# A helical minibinder against a Burkholderia protein tyrosine phosphatase

The target is a protein tyrosine phosphatase from Burkholderia, a member of the enzyme class that removes phosphate from tyrosine side chains.

Target sequence: MNTLSEVHHRRDGQAADTTRGERSRSILVLCDGNICRSPMAVAMLARRFPSDRIDSAGLVALVGNRAEPIAVALMRSRGIDISDHIAKQVSWSMAKSADVIFTMTDAQKKRVEALYPFARGRVFRIGHLSGSDVADPYQRGEAAFEWALKDIESAVASWLSVLNNETK

The site combines a hydrophobic patch, formed by strand residues Val100 and Phe124 and helix residues Trp159, Val162 and Leu163, with a neighbouring loop running from Arg120 to Arg122. The binder has 83 residues and meets the site mainly through its third helix.

Starting binder sequence: NELEELIKKFEKALERVMKEMEYYLKKAKGDEKEEKEIREGVESALKMLSKLKDYAKKNGDKLQYLRFENIRDFLLEILEILQ

The two are predicted to dock like this:
């Protein structure tokens, strides 16, 4: 057994409590099915923000499905294993407890805000800082997934100064 | 303290605007009295929000500043709907 998997399992305990000295920041990442975009986005965010608790769900989730094989392969090529991901439907309690909610598109942001009005202000399109959506690659082949991942990587990078400013 | 009190006051104002806007869209669309009340609530909330954005900027709290901009855009959208 690898000590890295044990470290990953306990990562919420490192700098996680600095905001109040109590608990780490929570980030919820949403897409529609929770099998393509949001599992990849969680992987990219977790790599950049190891002190945060980062999870994903779907607005119309394919509950119980694993991530799409292409998404799994792309993450593996970056040294990240998401093969254990199981799609789940977003819930009221997930939305209420998240400090930041990311969506892939502006339309999804509006849907989340309509479903969970108390979360207004905490919901951002992940490409907010560049003004762009992450297109749905589902059933559009490997190139579409690669473009979606590229957009996700760029979007995550844009949040570094914003999200790390709070964690120092 | 002062910042926390302003945040609580703003949150109450925002909640009231959202409830009144929901009622307006469902049952009172076109009612000039309801439109005026909502517009006044939005303008009051925007004024508080401007102060909150200044606090966030002064404190270097980039995420909080973006949260407030997000809410400002929502409030401005309400004014667009009421035109």
């Amino acid at each position: 057994m690898n000590t890295l998997s044990e470290v990953h399992h306990r990562r919420d305990g490192q700098a996680a409590d600095t905001t109040r000295g109590e608990r780490s920041r929570s980030i919820l990442v949403l897409c529609d099915g929770n099998i393509c975009r949001s599992p990849m986005a969680v992987a990219m965010l977790a790599r950049r923000f190891p002190s945060d608790r980062i999870d994903s769900a779907g607005l119309v989730a394919l509950v119980g499905n694993r991530a799409e094989p292409i998404a799994v392969a792309l993450m593996r090529s970056r040294g990240i294993d998401i093969s254990d991901h199981i799609a789940k439907q977003v819930s009221w309690s997930m939305a209420k407890s998240a400090d930041v909610i990311f969506t892939m598109t502006d339309a999804q942001k509006k849907r989340v805000e309509a479903l969970y009005p108390f979360a207004r202000g905490r919901v951002f399109r992940i490409g907010h800082l560049s003004g762009s959506d992450v297109a749905d690659p589902y059933q559009r082949g490997e190139a579409a997934f690669e473009w979606a991942l590229k957009d996700i990587e760029s979007a995550v990078a844009s949040w570094l100064s914003v999200l790390n400013n709070e964690t120092k | 303290n002062e910042l926390e009190e302003l945040i609580k006051k703003f949150e109450k104002a925002l909640e009231r605007v959202m409830k009144e806007m929901e009622y307006y869209l469902k049952k009172a669309k076109g009612d000039e009295k309801e439109e005026k009340e909502i517009r006044e609530g939005v303008e009051s909330a925007l004024k508080m929000l401007s102060k909150l954005k200044d606090y966030a900027k002064k404190n270097g709290d980039k995420l909080q500043y973006l949260r407030f901009e997000n809410i400002r855009d929502f409030l401005l959208e309400i004014l667009e709907i009421l035109q």

All structures and outcomes here are computed, so every verdict on binding reflects a modelled interface rather than a measurement. Each candidate is made from the best design so far, called the parent, and compared with it. Mutations always refer to the binder.

## N70Y

N70Y is predicted to destabilize the complex severely. In the parent, Asn70 on helix 3 hydrogen-bonds to the target's Lys109 and the backbone of Val123, while resting against Gly121 and Phe124. The tyrosine candidate has no reliable placement on the target. A rigid ring probably cannot reproduce the bonds that a compact amide makes so near the target's main chain.

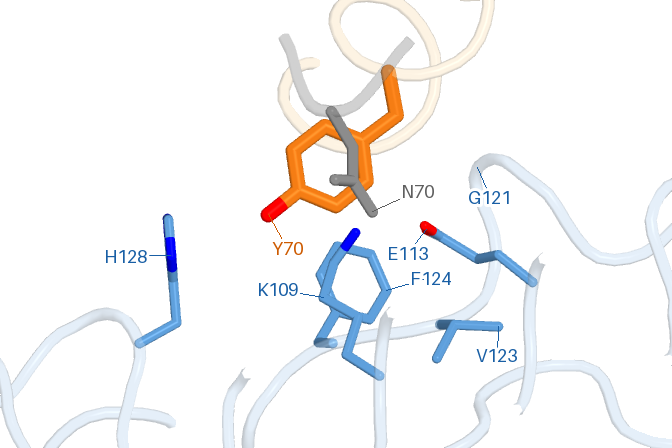
N70Y near the target's Lys109, Val123 and Phe124, with the old side chain gray, the new one orange and target residues blue. Each close-up shows one of several predicted models, with close polar atoms joined by dashes; the text counts only contacts that most of the models share.

## D61N + L66A + N70S

This candidate scores far below the parent. Asp61, in the loop before helix 3, only grazes the target's Asn165, whereas Leu66 lies against the target's Phe124, Trp159 and Val162. No dependable binding arrangement emerges. Shortening both Leu66 and Asn70 plausibly sacrifices hydrophobic contact and hydrogen bonding together, though the effects cannot be separated.

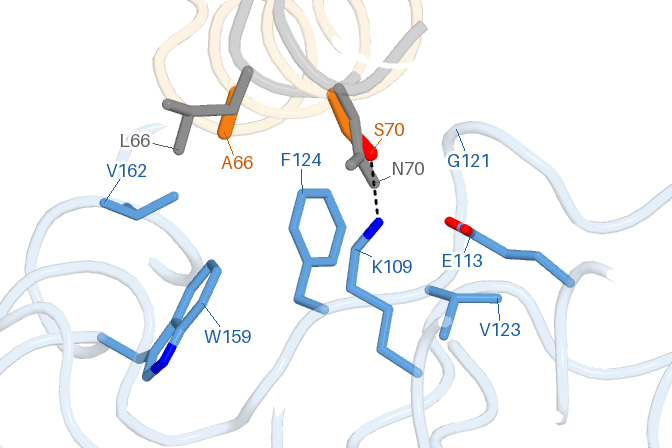
N70S and L66A beside the target's Val123, Phe124, Trp159 and Val162.

## L14W

L14W leaves predicted binding essentially unchanged. Neither leucine nor tryptophan at this helix 1 position keeps a consistent contact with the target, so the larger ring adds nothing evident to recognition. The parent keeps Leu14.

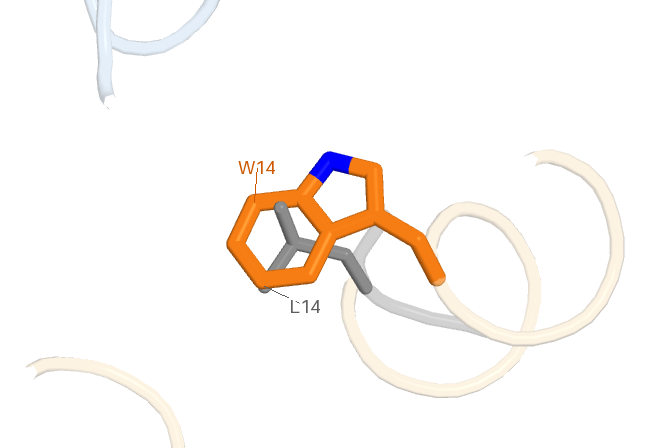
L14W, with no target residue close enough to be drawn.

## D61N

Alone, D61N scores about level with the parent and is not retained. The binder shifts, and the faint contact with the target's Asn165 disappears. The negative charge seems dispensable, which points to L66A, N70S or both as the source of the earlier triple mutant's loss.

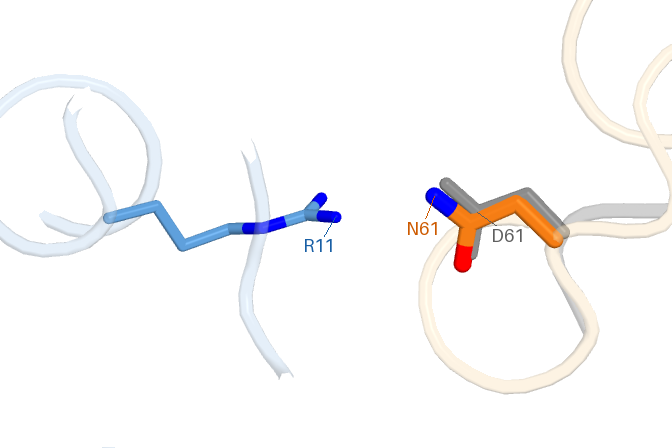
D61N near the target's Arg11, with the old binder laid onto the new pose.

## L63N + L66I + N70D

These mutations together make a much poorer predicted binder. The parent's Leu63, on helix 3, nestles among the target's Val100, Phe124, Val162 and Leu163, but the candidate cannot be positioned with confidence. Asparagine brings a polar group to that oily patch, isoleucine reshapes position 66, and aspartate lacks the side-chain hydrogen-bond donor of Asn70. Any of these could contribute.

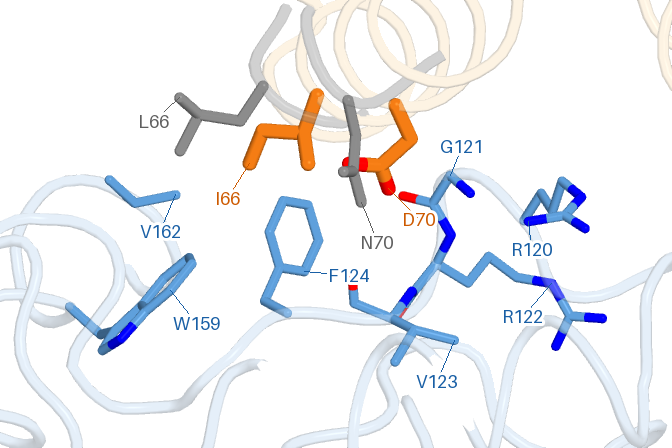
N70D and L66I, laid onto the earlier design's pose, near the target's Gly121, Val123, Phe124 and Trp159.

## N70R

With N70R, the binder is predicted to bind far worse. No trustworthy model of the complex remains to show what replaces the bonds of Asn70. Arginine can donate hydrogen bonds, but it is much longer and would bring a positive charge near the target's Lys109. Donor capacity alone appears insufficient here.

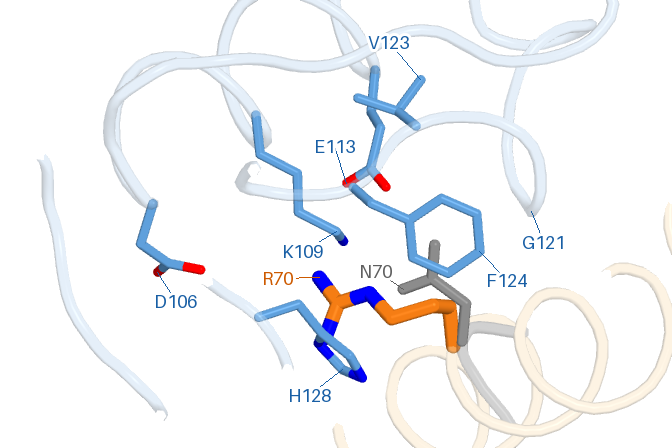
N70R, laid onto the earlier design's pose, near the target's Lys109, Glu113, Val123 and Phe124.

## R67M

R67M is predicted to stabilize the complex. Arg67, on helix 3, hydrogen-bonds to the backbone of the target's Asp99 and touches Gly121 and Phe124. Methionine gives up the bond, keeps both packing contacts and adds the target's Arg122. A flexible, uncharged chain probably suits this spot because it covers nonpolar surface without placing a positive charge beside a target arginine.

This candidate becomes the parent. In its model, the binder's Asn70 bonds to the backbone of both Gly121 and Val123 on the target, and its Leu63 no longer contacts Phe124.

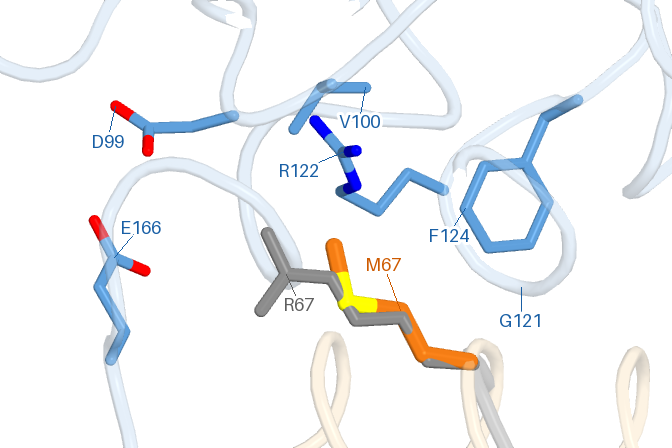
R67M among the target's Asp99, Gly121, Arg122 and Phe124.

## L63R

L63R scores far below the new parent. Leu63 sits against the target's Val100, Val162 and Leu163, and with arginine in its place the binder finds no convincing position. The likely cost is that of forcing a charged, strongly hydrated group among hydrocarbon side chains.

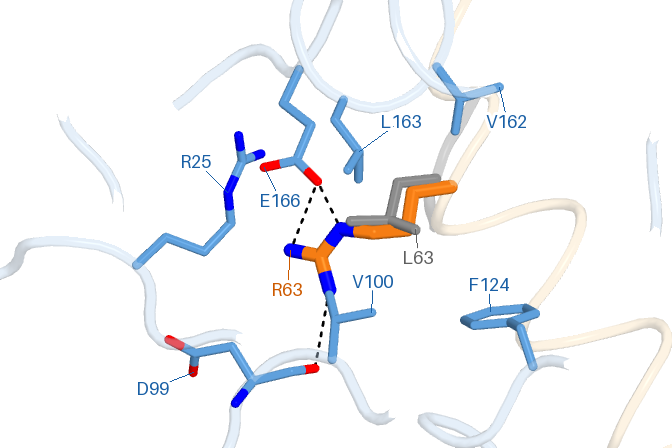
L63R near the target's Val100, Phe124, Val162 and Leu163.

## L63F + L66N + I71F

The combination is predicted to destabilize the complex greatly. On helix 3, Phe63 keeps the leucine's partners and adds the target's Phe124, while Phe71 extends the isoleucine's contact with the target's Gly121 to Arg120. The binder also gains a hydrogen bond from Asn70 to the target's Lys109 and a salt bridge from Glu77 to its Lys110.

However, Asn66 retains only the target's Phe124, losing Trp159 and Val162, and the binder's Met67 parts from Arg122 and Phe124. The new contacts apparently cannot make up for this thinner hydrophobic packing, although no single mutation can be blamed.

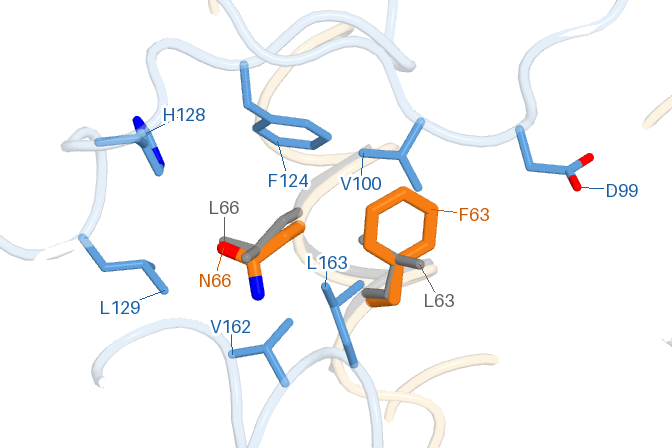
L63F and L66N near the target's Val100, Phe124, Val162 and Leu163.

## L66E + N70A + I71V

Predicted binding is far worse for this candidate, whose position on the target is left uncertain. Glutamate puts a charge where Leu66 meets the target's Phe124 and Trp159, alanine removes the hydrogen-bonding amide at 70, and valine shortens the side chain facing the target's Gly121. Each is a plausible liability.

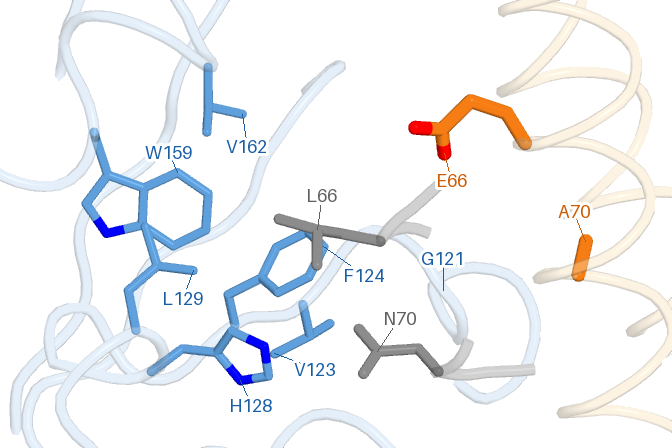
L66E and N70A, laid onto the earlier design's pose, near the target's Gly121, Val123, Phe124 and Trp159.

## G60L + K62V + L63I

This set yields a poorer predicted binder. At loop position 60, leucine brushes the target's Asn165 as glycine does, but not Thr167. Val62, on helix 3, preserves the lysine's contact with the target's Val162, and Ile63 trades the target's Val100 for Phe124 as the binder shifts. These modest changes do not clearly explain the loss. Replacing a flexible loop glycine and putting two β-branched residues in a helix may strain the binder itself.

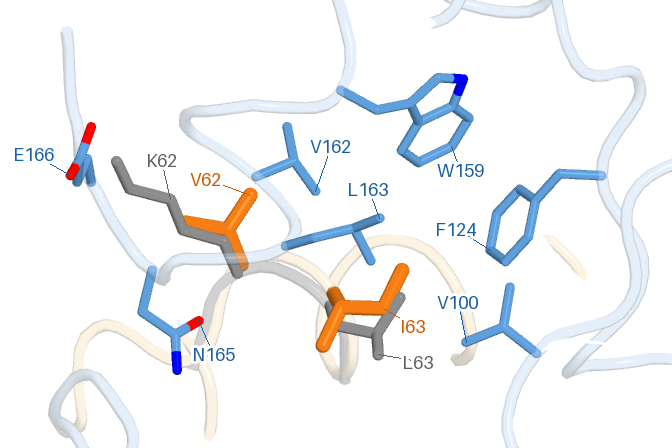
L63I and K62V near the target's Val100, Phe124 and Val162, with the old binder laid onto the new pose.

## D61Q + L66V + N70F

The candidate falls far below the parent in score, and no credible complex is obtained. Asp61 is peripheral, just skimming the target's Asn165 and Thr167, so the other mutations are likelier causes. Valine has less reach than Leu66 toward the hydrophobic patch, and phenylalanine cannot replace the side-chain hydrogen bonds of Asn70.

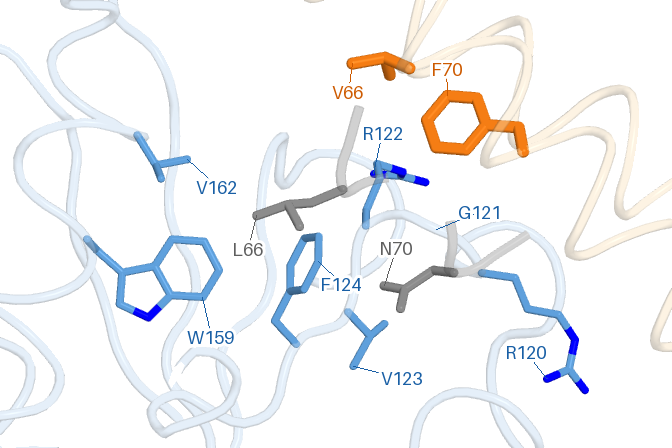
L66V and N70F, laid onto the earlier design's pose, near the target's Gly121, Val123, Phe124 and Trp159.

## Q64N

Q64N is predicted to bind about as well as the parent. Although position 64 lies on helix 3 beside Leu63, neither amide makes a lasting contact with the target. Shortening it has little apparent consequence, and Gln64 stays.

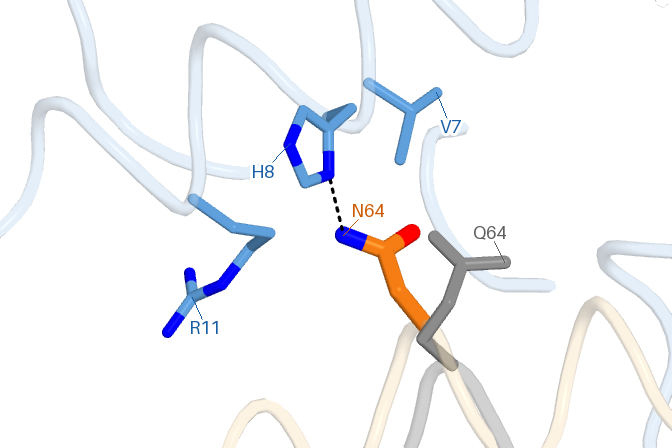
Q64N with the target's Val7, His8 and Arg11.

## M18L + G60A + N70T

A large destabilization is predicted for this combination. On helix 1, Leu18 loses the methionine's contact with the target's Pro117, while Ala60 remains marginal. Thr70 still touches the target's Gly121 but loses both backbone hydrogen bonds and the contact with Phe124. The binder's Leu66 exchanges the target's Val162 for His128, and its Leu3 and Ile7 pick up the target's His8 and Ser5. Threonine may be too short to reach the backbone partners, but its effect is not isolated.

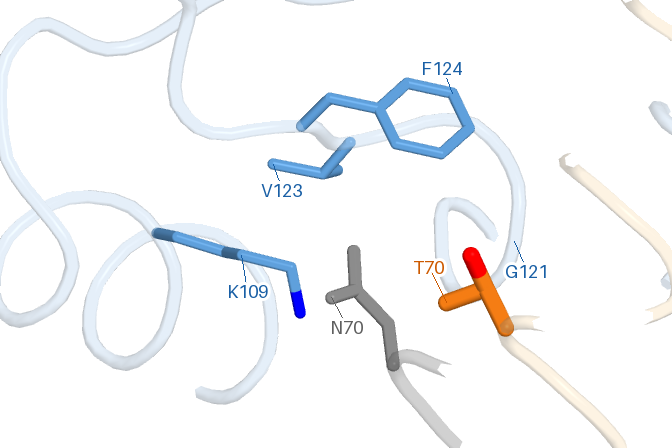
N70T near the target's Lys109, Gly121, Val123 and Phe124.

## L63I + L66M + F74H

Here the binder is predicted to bind worse. Ile63 again swaps the target's Val100 for Phe124, Met66 adds the target's Leu129 to the leucine's partners, and His74 on helix 3 lies against the target's Arg120 as phenylalanine does. The binder moves, bringing its Ile7 to the target's Leu4 and drawing its Met18 away from Pro117. The contacts offer no clear cause, but they show that touching more residues need not mean a better fit.

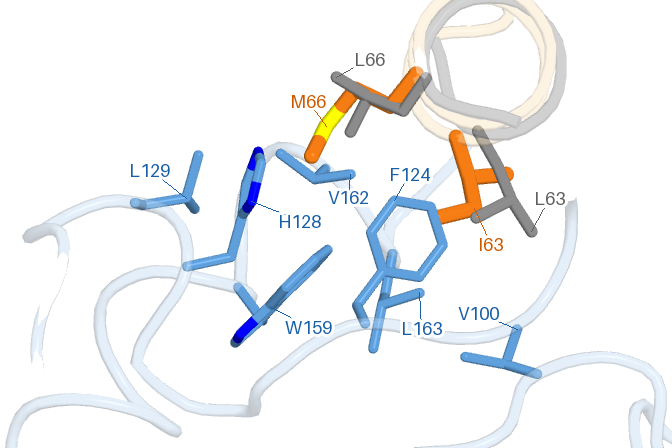
L63I and L66M near the target's Val100, Phe124, Leu129 and Trp159.

## Y55H + N70Q + F74Y

This candidate is a better predicted binder than the parent. Position 55, on helix 2, has no persistent target contact as either residue. Gln70 keeps the hydrogen bonds to the backbone of the target's Gly121 and Val123 and still lies against Phe124, though it no longer packs against Gly121. Tyr74 keeps an aromatic ring against the target's Arg120.

Glutamine offers the same amide as asparagine on a longer arm, which probably explains why it is accommodated. The contacts change too little to explain the gain, and none of the mutations is tested alone. All three are carried forward.

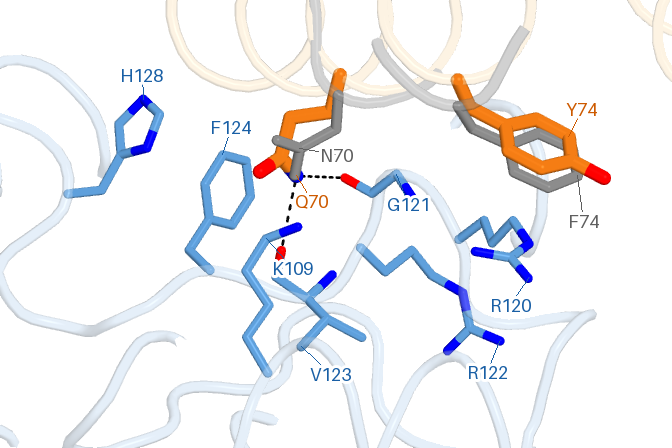
N70Q and F74Y beside the target's Arg120, Gly121, Val123 and Phe124.

## The resulting design

The best design overall carries Y55H + R67M + N70Q + F74Y. It scores above the starting binder, and its interface is predicted with confidence.

Final binder sequence: NELEELIKKFEKALERVMKEMEYYLKKAKGDEKEEKEIREGVESALKMLSKLKDHAKKNGDKLQYLMFEQIRDYLLEILEILQ

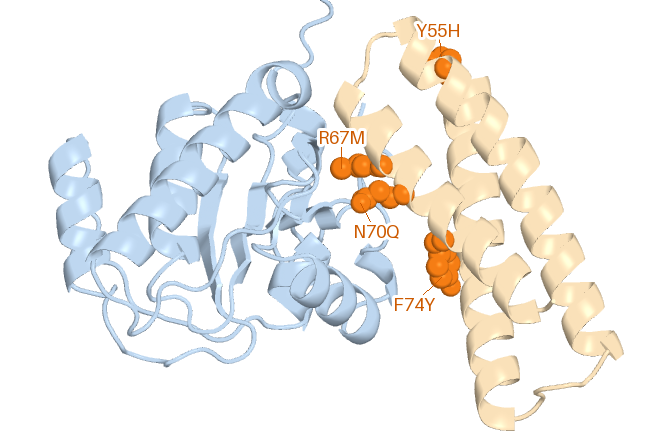
The whole final complex, with the target pale blue, the binder pale orange and side chains that differ from the start shown as orange spheres.

## What this target wants from a binder

The predictions favor a helix that presents hydrophobic side chains beside a well-placed amide. Binder Leu63 and Leu66 cover the target's Val100, Phe124, Trp159, Val162 and Leu163. Every candidate altering either scores lower, although only L63R does so in isolation. Uncharged methionine is preferred to arginine at binder position 67, against the target's Gly121, Arg122 and Phe124. At position 70, the favored designs use asparagine or glutamine to hydrogen-bond to the target's backbone at Val123, and in the later parents at Gly121 too.

Around this core, the best model sets binder Tyr74 against the target's Arg120 and binder Ile71 against Gly121 and Leu4. Helix 1 contributes Phe10 and Glu11 at the target's Leu4 and Met18 at its Pro117. Binder Lys62 touches the target's Val162 and hydrogen-bonds to Asn165 and Glu166. The separate worth of these outer contacts is untested, while the single mutations at binder positions 14, 61 and 64 make little predicted difference.

The predictions argue against charged or polar groups on the hydrophobic patch, shortening Leu66, and replacing the amide at 70 with a ring, a charge or a small side chain. Extra contacts at the rim are not expected to compensate for disrupting this core.